# Recognizing a Mixed Polar and Hydrophobic Surface on UreE

The site considered here, on the urease accessory protein UreE from Bacteroidota, posed two chemical problems at once. Its strands and loops mixed charged side chains with hydrophobic ones and exposed backbone groups, while a neighboring helical segment presented leucine, phenylalanine, isoleucine and methionine. A binder had to cover the nonpolar surface without stranding the polar groups beside it.

Target sequence: MLVKEKIGNLSTIDTGNKTIDWLNLEWYETGKRIMHKRSQSGVEVIMKFLNENQNLTQGDVLYQDSESVIAINIQPCEVLIIRPQNMYQMACICYEIGNKHLPLFYEDEEVLVAYDAPLFRLIASSGYQVEKGERKLISPLKTTVAAHGHSGNGETLFSKIMRLTNPQE

Starting minibinder, 67 residues: KELRDVEIAMKDLEELVAQFSLGLRLYAKQNGGLSKDEEAEVRSDFRQFEDDYRSNKARREYLLRLQ

Every structure and binding outcome described here was predicted by computation, and none was measured. Each round mutated the parent sequence, meaning the best design up to that point, and was judged against it.

## 1. Asp12Glu/Glu38Phe

With Asp12Glu/Glu38Phe on the binder, predicted binding fell relative to the parent sequence. Asp12 had formed a hydrogen bond to target His36 and a salt bridge with target Lys48, while Glu38 had rested on target Leu157. The variant could not be placed reliably on the target. A longer acid may have fitted the polar partners poorly, but the two mutations were not separated.

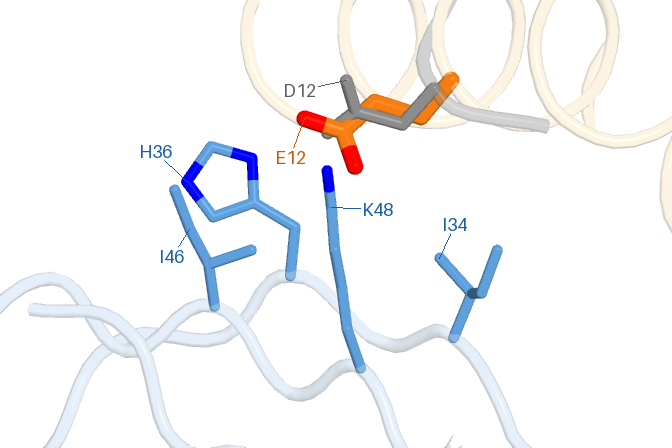
Asp12Glu is shown near target Ile34, His36, Ile46 and Lys48, with the old side chain gray, the new one orange and target residues blue. Dashes in these pictures mark polar contacts in a single prediction; the description keeps to bonds found in a majority of the models.

## 2. Phe20Val/Gln48Asn

Phe20Val/Gln48Asn was likely a setback for modelled binding. The Phe20 ring had lain against target Phe158, Ile161 and Met162, and Gln48 had hydrogen-bonded to the backbone of target Gly31. Both side chains became shorter, but no dependable complex emerged to show which change mattered.

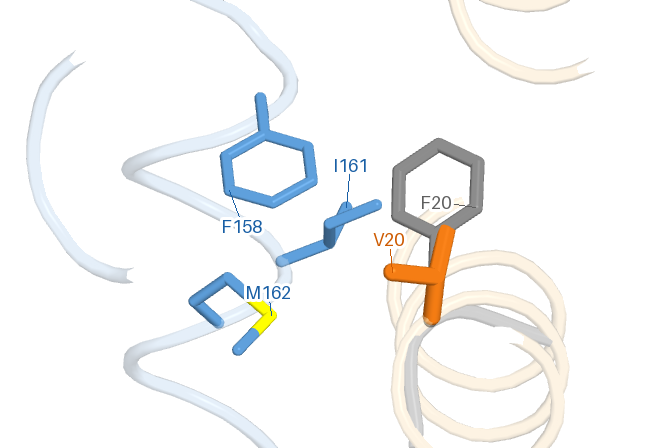
Phe20Val is shown beside target Phe158, Ile161 and Met162.

## 3. Lys1Glu/Asp5Tyr

The complex bearing Lys1Glu/Asp5Tyr was predicted to be about as tight as that of the parent sequence. Asp5 had paired with target Arg38 while lying near the like charge of target Glu44. Tyr5 instead hydrogen-bonded to that arginine and leaned on target His36 and Glu44, plausibly an even exchange. Position 1 lost only a faint contact with the arginine.

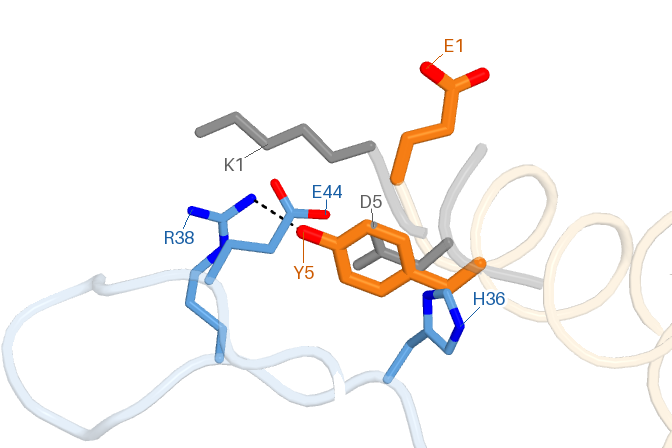
Asp5Tyr and Lys1Glu are shown with target His36, Arg38 and Glu44.

## 4. Leu22Gln/Asp45Ala

Leu22Gln/Asp45Ala probably made no difference to computed binding. Gln22 still lay against target Thr165, and Ala45 settled on target Phe158, which the aspartate had only grazed. Losses elsewhere, including the hydrogen bond from binder Gln19 to target Thr165, may have offset that contact.

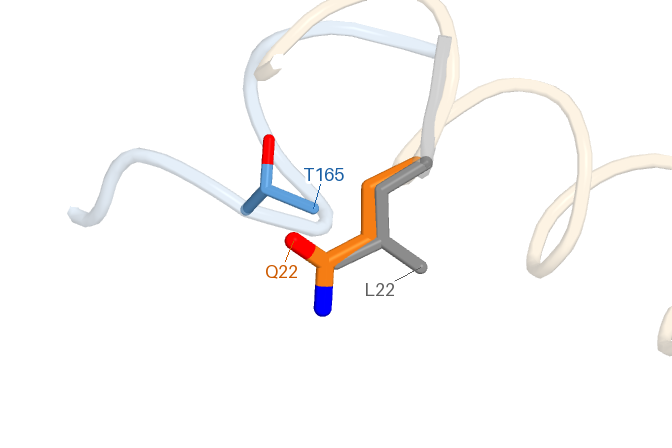
Leu22Gln is shown next to target Thr165.

## 5. Ala9Lys

The binder received Ala9Lys, and the predicted outcome was a decline in binding. Ala9, on the first helix, had lightly brushed target Ile34 and His36. The lysine variant had no trustworthy bound structure, but a long cation may have been unwelcome beside a region already rich in basic residues.

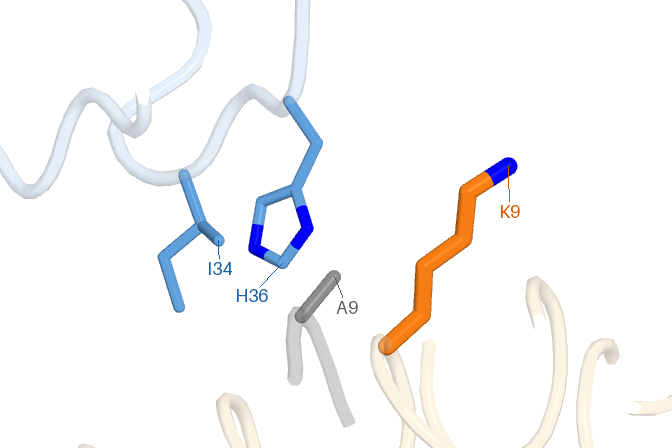
Ala9Lys is shown with target Ile34 and His36.

## 6. Leu13Tyr

With Leu13Tyr on the binder, predicted binding stayed flat. Tyrosine preserved the contact with target Ile34 and added a hydrogen bond to its backbone. Such a bond replaces bonds to water, which may explain the lack of a net gain.

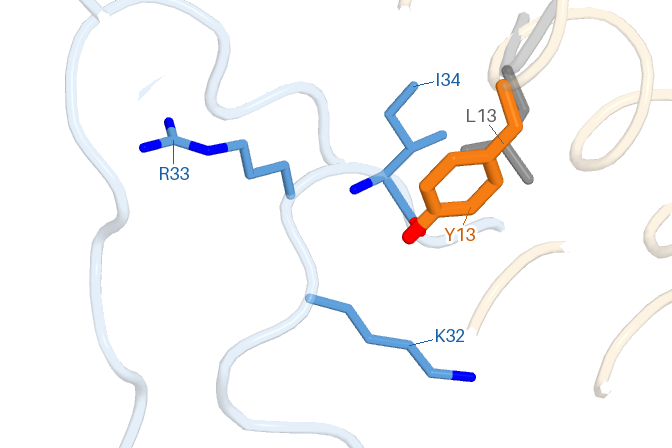
Leu13Tyr is shown alongside target Lys32, Arg33 and Ile34.

## 7. Phe49Tyr

Phe49Tyr was predicted to be a setback. Phe49, on the second helix, had sat against target Arg33 and Phe158, and the variant's placement was uncertain. Since tyrosine adds only a hydroxyl, the position may have lacked room or a polar partner for that group.

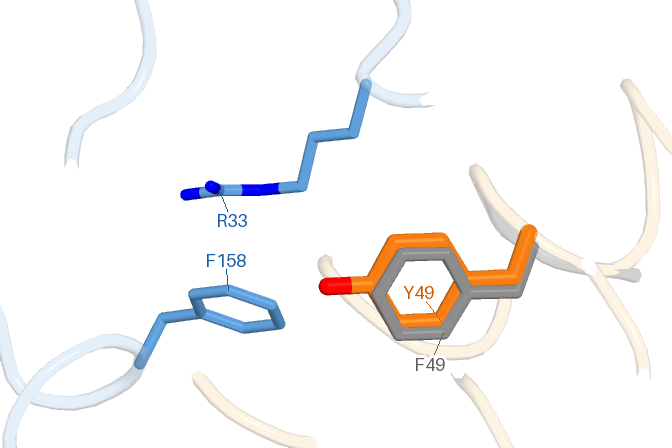
Phe49Tyr, laid onto the pose of the parent sequence, is shown with target Arg33 and Phe158.

## 8. Val42Leu

The complex bearing Val42Leu was computed to be looser than that of the parent sequence. Val42 had only skimmed target Leu157 and Ile161, yet enlarging it left no convincing bound arrangement. Leucine may have crowded the interface or the binder's own helices.

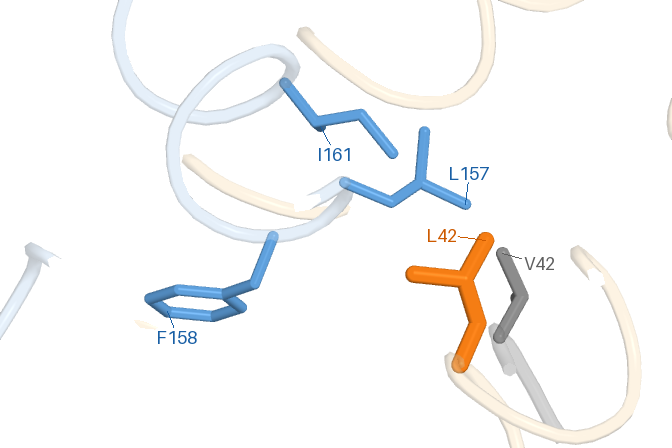
Val42Leu is shown near target Leu157, Phe158 and Ile161.

## 9. Gln19Arg

Gln19Arg probably left modelled binding unchanged. Like glutamine, arginine lay along target Met162 and hydrogen-bonded to its backbone. The hydrogen bond to target Thr165 disappeared, suggesting that it had contributed little.

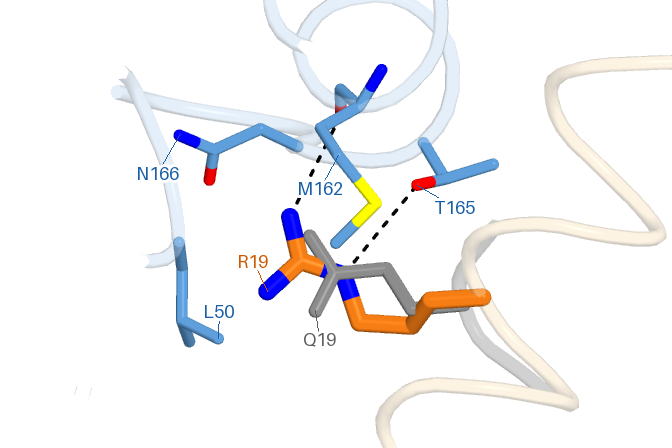
Gln19Arg is shown among target Leu50, Met162, Thr165 and Asn166.

## 10. Tyr27Val

Tyr27Val was introduced, and predicted binding declined. Tyr27 had spanned target Leu157, Ile161 and Leu164. The variant could not be positioned with confidence, and valine was presumably too short to cover this hydrophobic stretch.

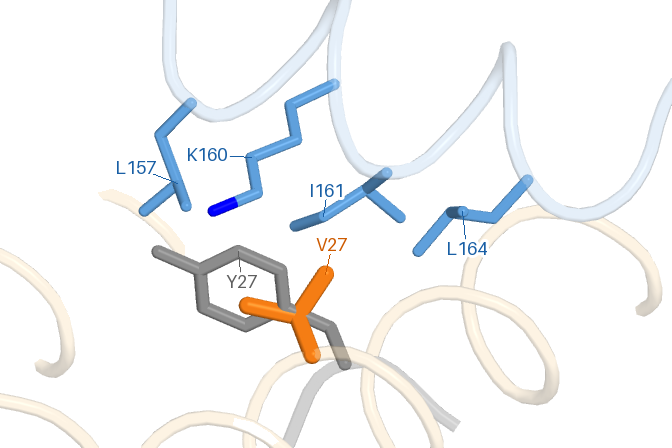
Tyr27Val is shown with target Leu157, Lys160, Ile161 and Leu164.

## 11. Phe20Gly/Asp45Glu

With Phe20Gly/Asp45Glu on the binder, computed binding held level. Gly20 scarcely reached target Phe158, Ile161 and Met162, but Glu45 formed a salt bridge with target Arg33 and rested on target Phe158. Binder Glu41 and Val42 also gained contacts with target Leu157. These gains may have compensated for the missing ring, which was evidently not indispensable.

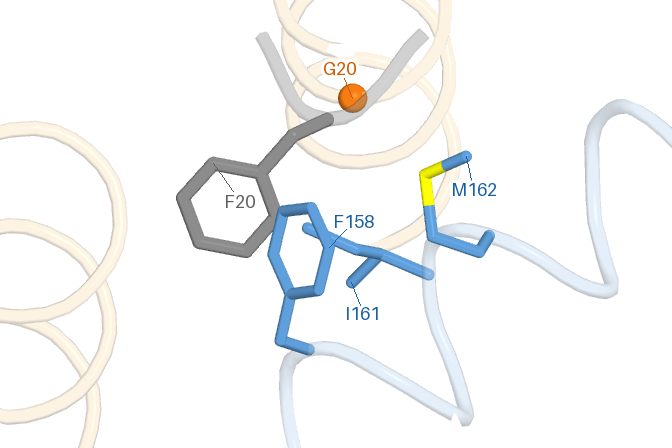
Phe20Gly is shown facing target Phe158, Ile161 and Met162.

## 12. Ala9Glu

Ala9Glu was likely an improvement in predicted binding. Where alanine had made marginal contact, glutamate extended along target Ile34, Met35 and His36, hydrogen-bonded to the His36 backbone and formed a salt bridge with target Lys32. This apparently outweighed contacts lost by binder Leu13, Leu16 and Gln48. The contrast with lysine in round 5 suggested that the carboxylate mattered, beyond length alone. This variant replaced the starting design as the parent sequence.

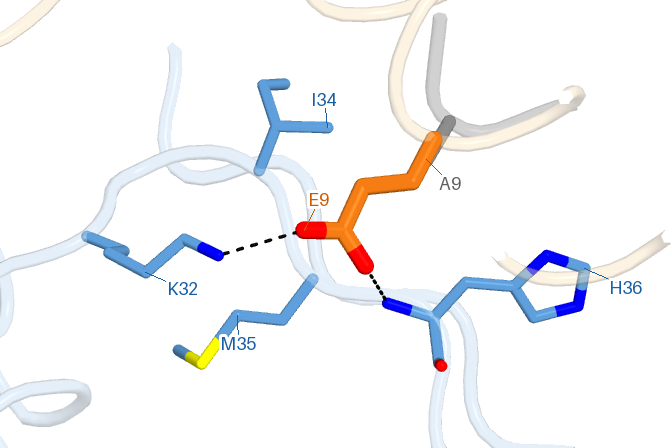
Ala9Glu is shown with target Lys32, Ile34, Met35 and His36.

## 13. Glu9Gln/Asp12Tyr

The complex bearing Glu9Gln/Asp12Tyr was predicted to be far looser than that of the parent sequence. Glu9 and Asp12 had paired with target Lys32 and Lys48, respectively, and the variant yielded no credible complex. Removing both charges was a plausible cause, although the bulk of tyrosine could also have contributed.

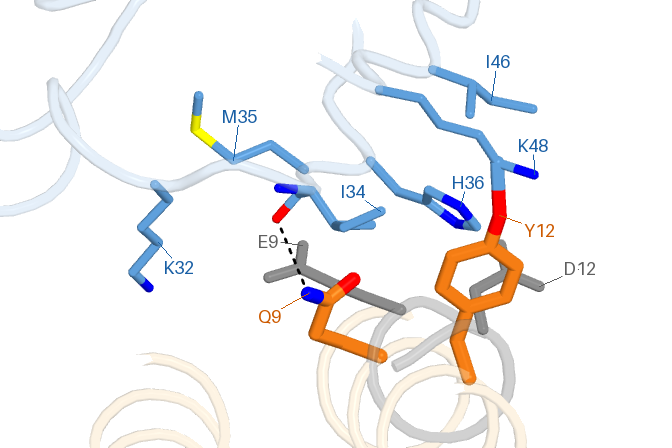
Asp12Tyr and Glu9Gln are shown with target residues including Lys32, Ile34, His36 and Lys48.

## 14. Asp5Gly/Leu13Ile

Asp5Gly/Leu13Ile probably impaired modelled binding, and by a large margin. Gly5 lost the salt bridge with target Arg38, whereas Ile13 met target Ile34 more fully than leucine had. The contacts alone did not explain so large a decline. Glycine and isoleucine both favor helices less than the residues they replaced, so the first helix may have been destabilized.

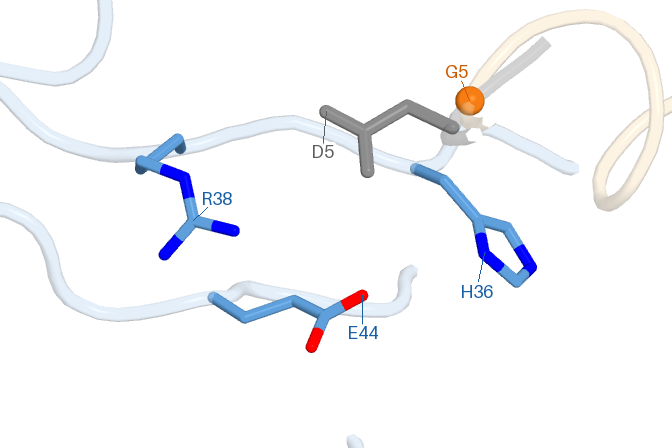
Asp5Gly is shown near target His36, Arg38 and Glu44.

## 15. Ile8Leu/Phe49Leu

The binder received Ile8Leu/Phe49Leu, and predicted binding improved. Leu8 kept the contact with target His36, while Leu49 drew back from target Phe158. Binder Asp45 now met that phenylalanine, and binder Asp12 and Leu13 closed against target Ile34, although binder Asp5 and Glu9 lost their salt bridges. The helices may have seated better, but neither mutation could be credited alone. Both were carried forward.

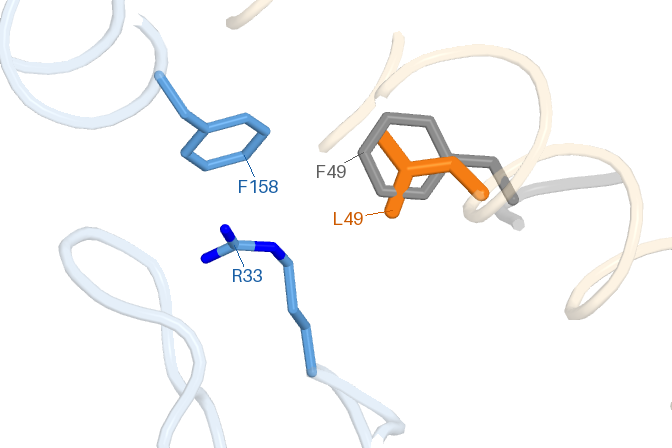
Phe49Leu is shown beside target Arg33 and Phe158.

## 16. Lys1Ser/Gln19Val

With Lys1Ser/Gln19Val on the binder, predicted binding rose. Val19 stayed against target Met162, while the backbone hydrogen bond from this position to target Thr165 was lost. Ser1 grazed target Arg38, where Lys1 had held no lasting contact, and binder Glu9 regained its salt bridge with target Lys32. That pairing, or a nonpolar neighbor for the methionine, may have helped. Both mutations were kept, with their separate effects unresolved.

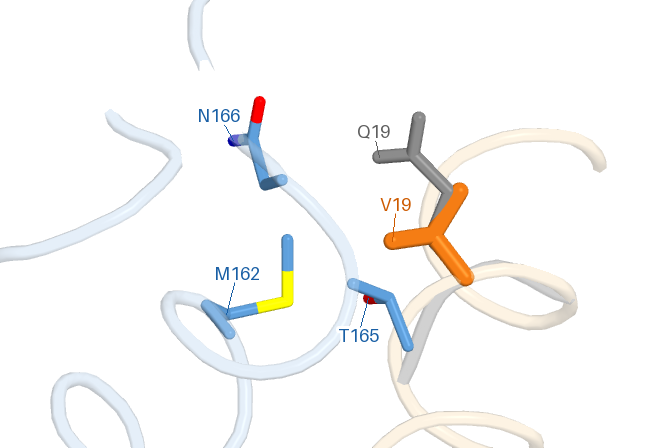
Gln19Val is shown with target Met162, Thr165 and Asn166.

## What the Site Favored

The best design carried Lys1Ser/Ile8Leu/Ala9Glu/Gln19Val/Phe49Leu. It was predicted to bind far better than the start, with a confidently modelled interface.

Final sequence: SELRDVELEMKDLEELVAVFSLGLRLYAKQNGGLSKDEEAEVRSDFRQLEDDYRSNKARREYLLRLQ

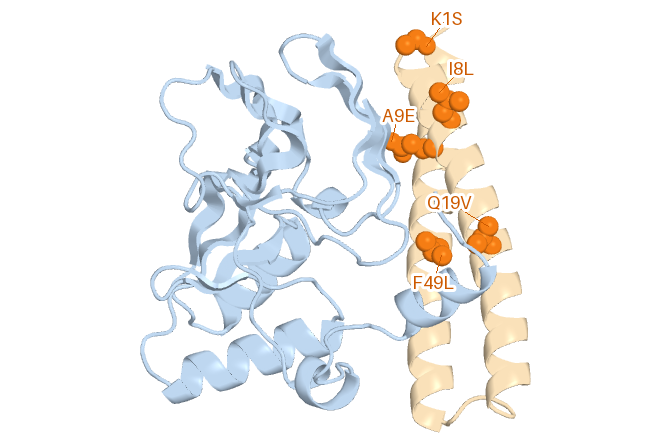
The whole final complex is shown with the target pale blue, the binder pale orange and side chains that differ from the start as orange spheres.

Along the target's strands and loops, the predictions favored acids at binder positions 9 and 12, facing target Lys32 and Lys48. Glutamate at position 9, which also reached the strand backbone, was the only gain traced to a single mutation. Binder leucines at positions 8, 13 and 16 surrounded these acids, covering target His36, Ile34 and Leu50.

Against the target's helical segment, the predictions favored nonpolar coverage of suitable size: tyrosine over valine at binder position 27, but valine over leucine at 42. Binder Val19 and Leu49 belonged to favorable pairs of mutations. Binder Phe20 covered the hydrophobic patch, although its loss was tolerated alongside Asp45Glu.

The predictions argued against lysine at binder position 9, tyrosine at 49, replacing both central acids, and combining glycine at 5 with isoleucine at 13. An added hydrogen bond did not by itself ensure better predicted binding, and matching charge and side-chain size appeared to matter more.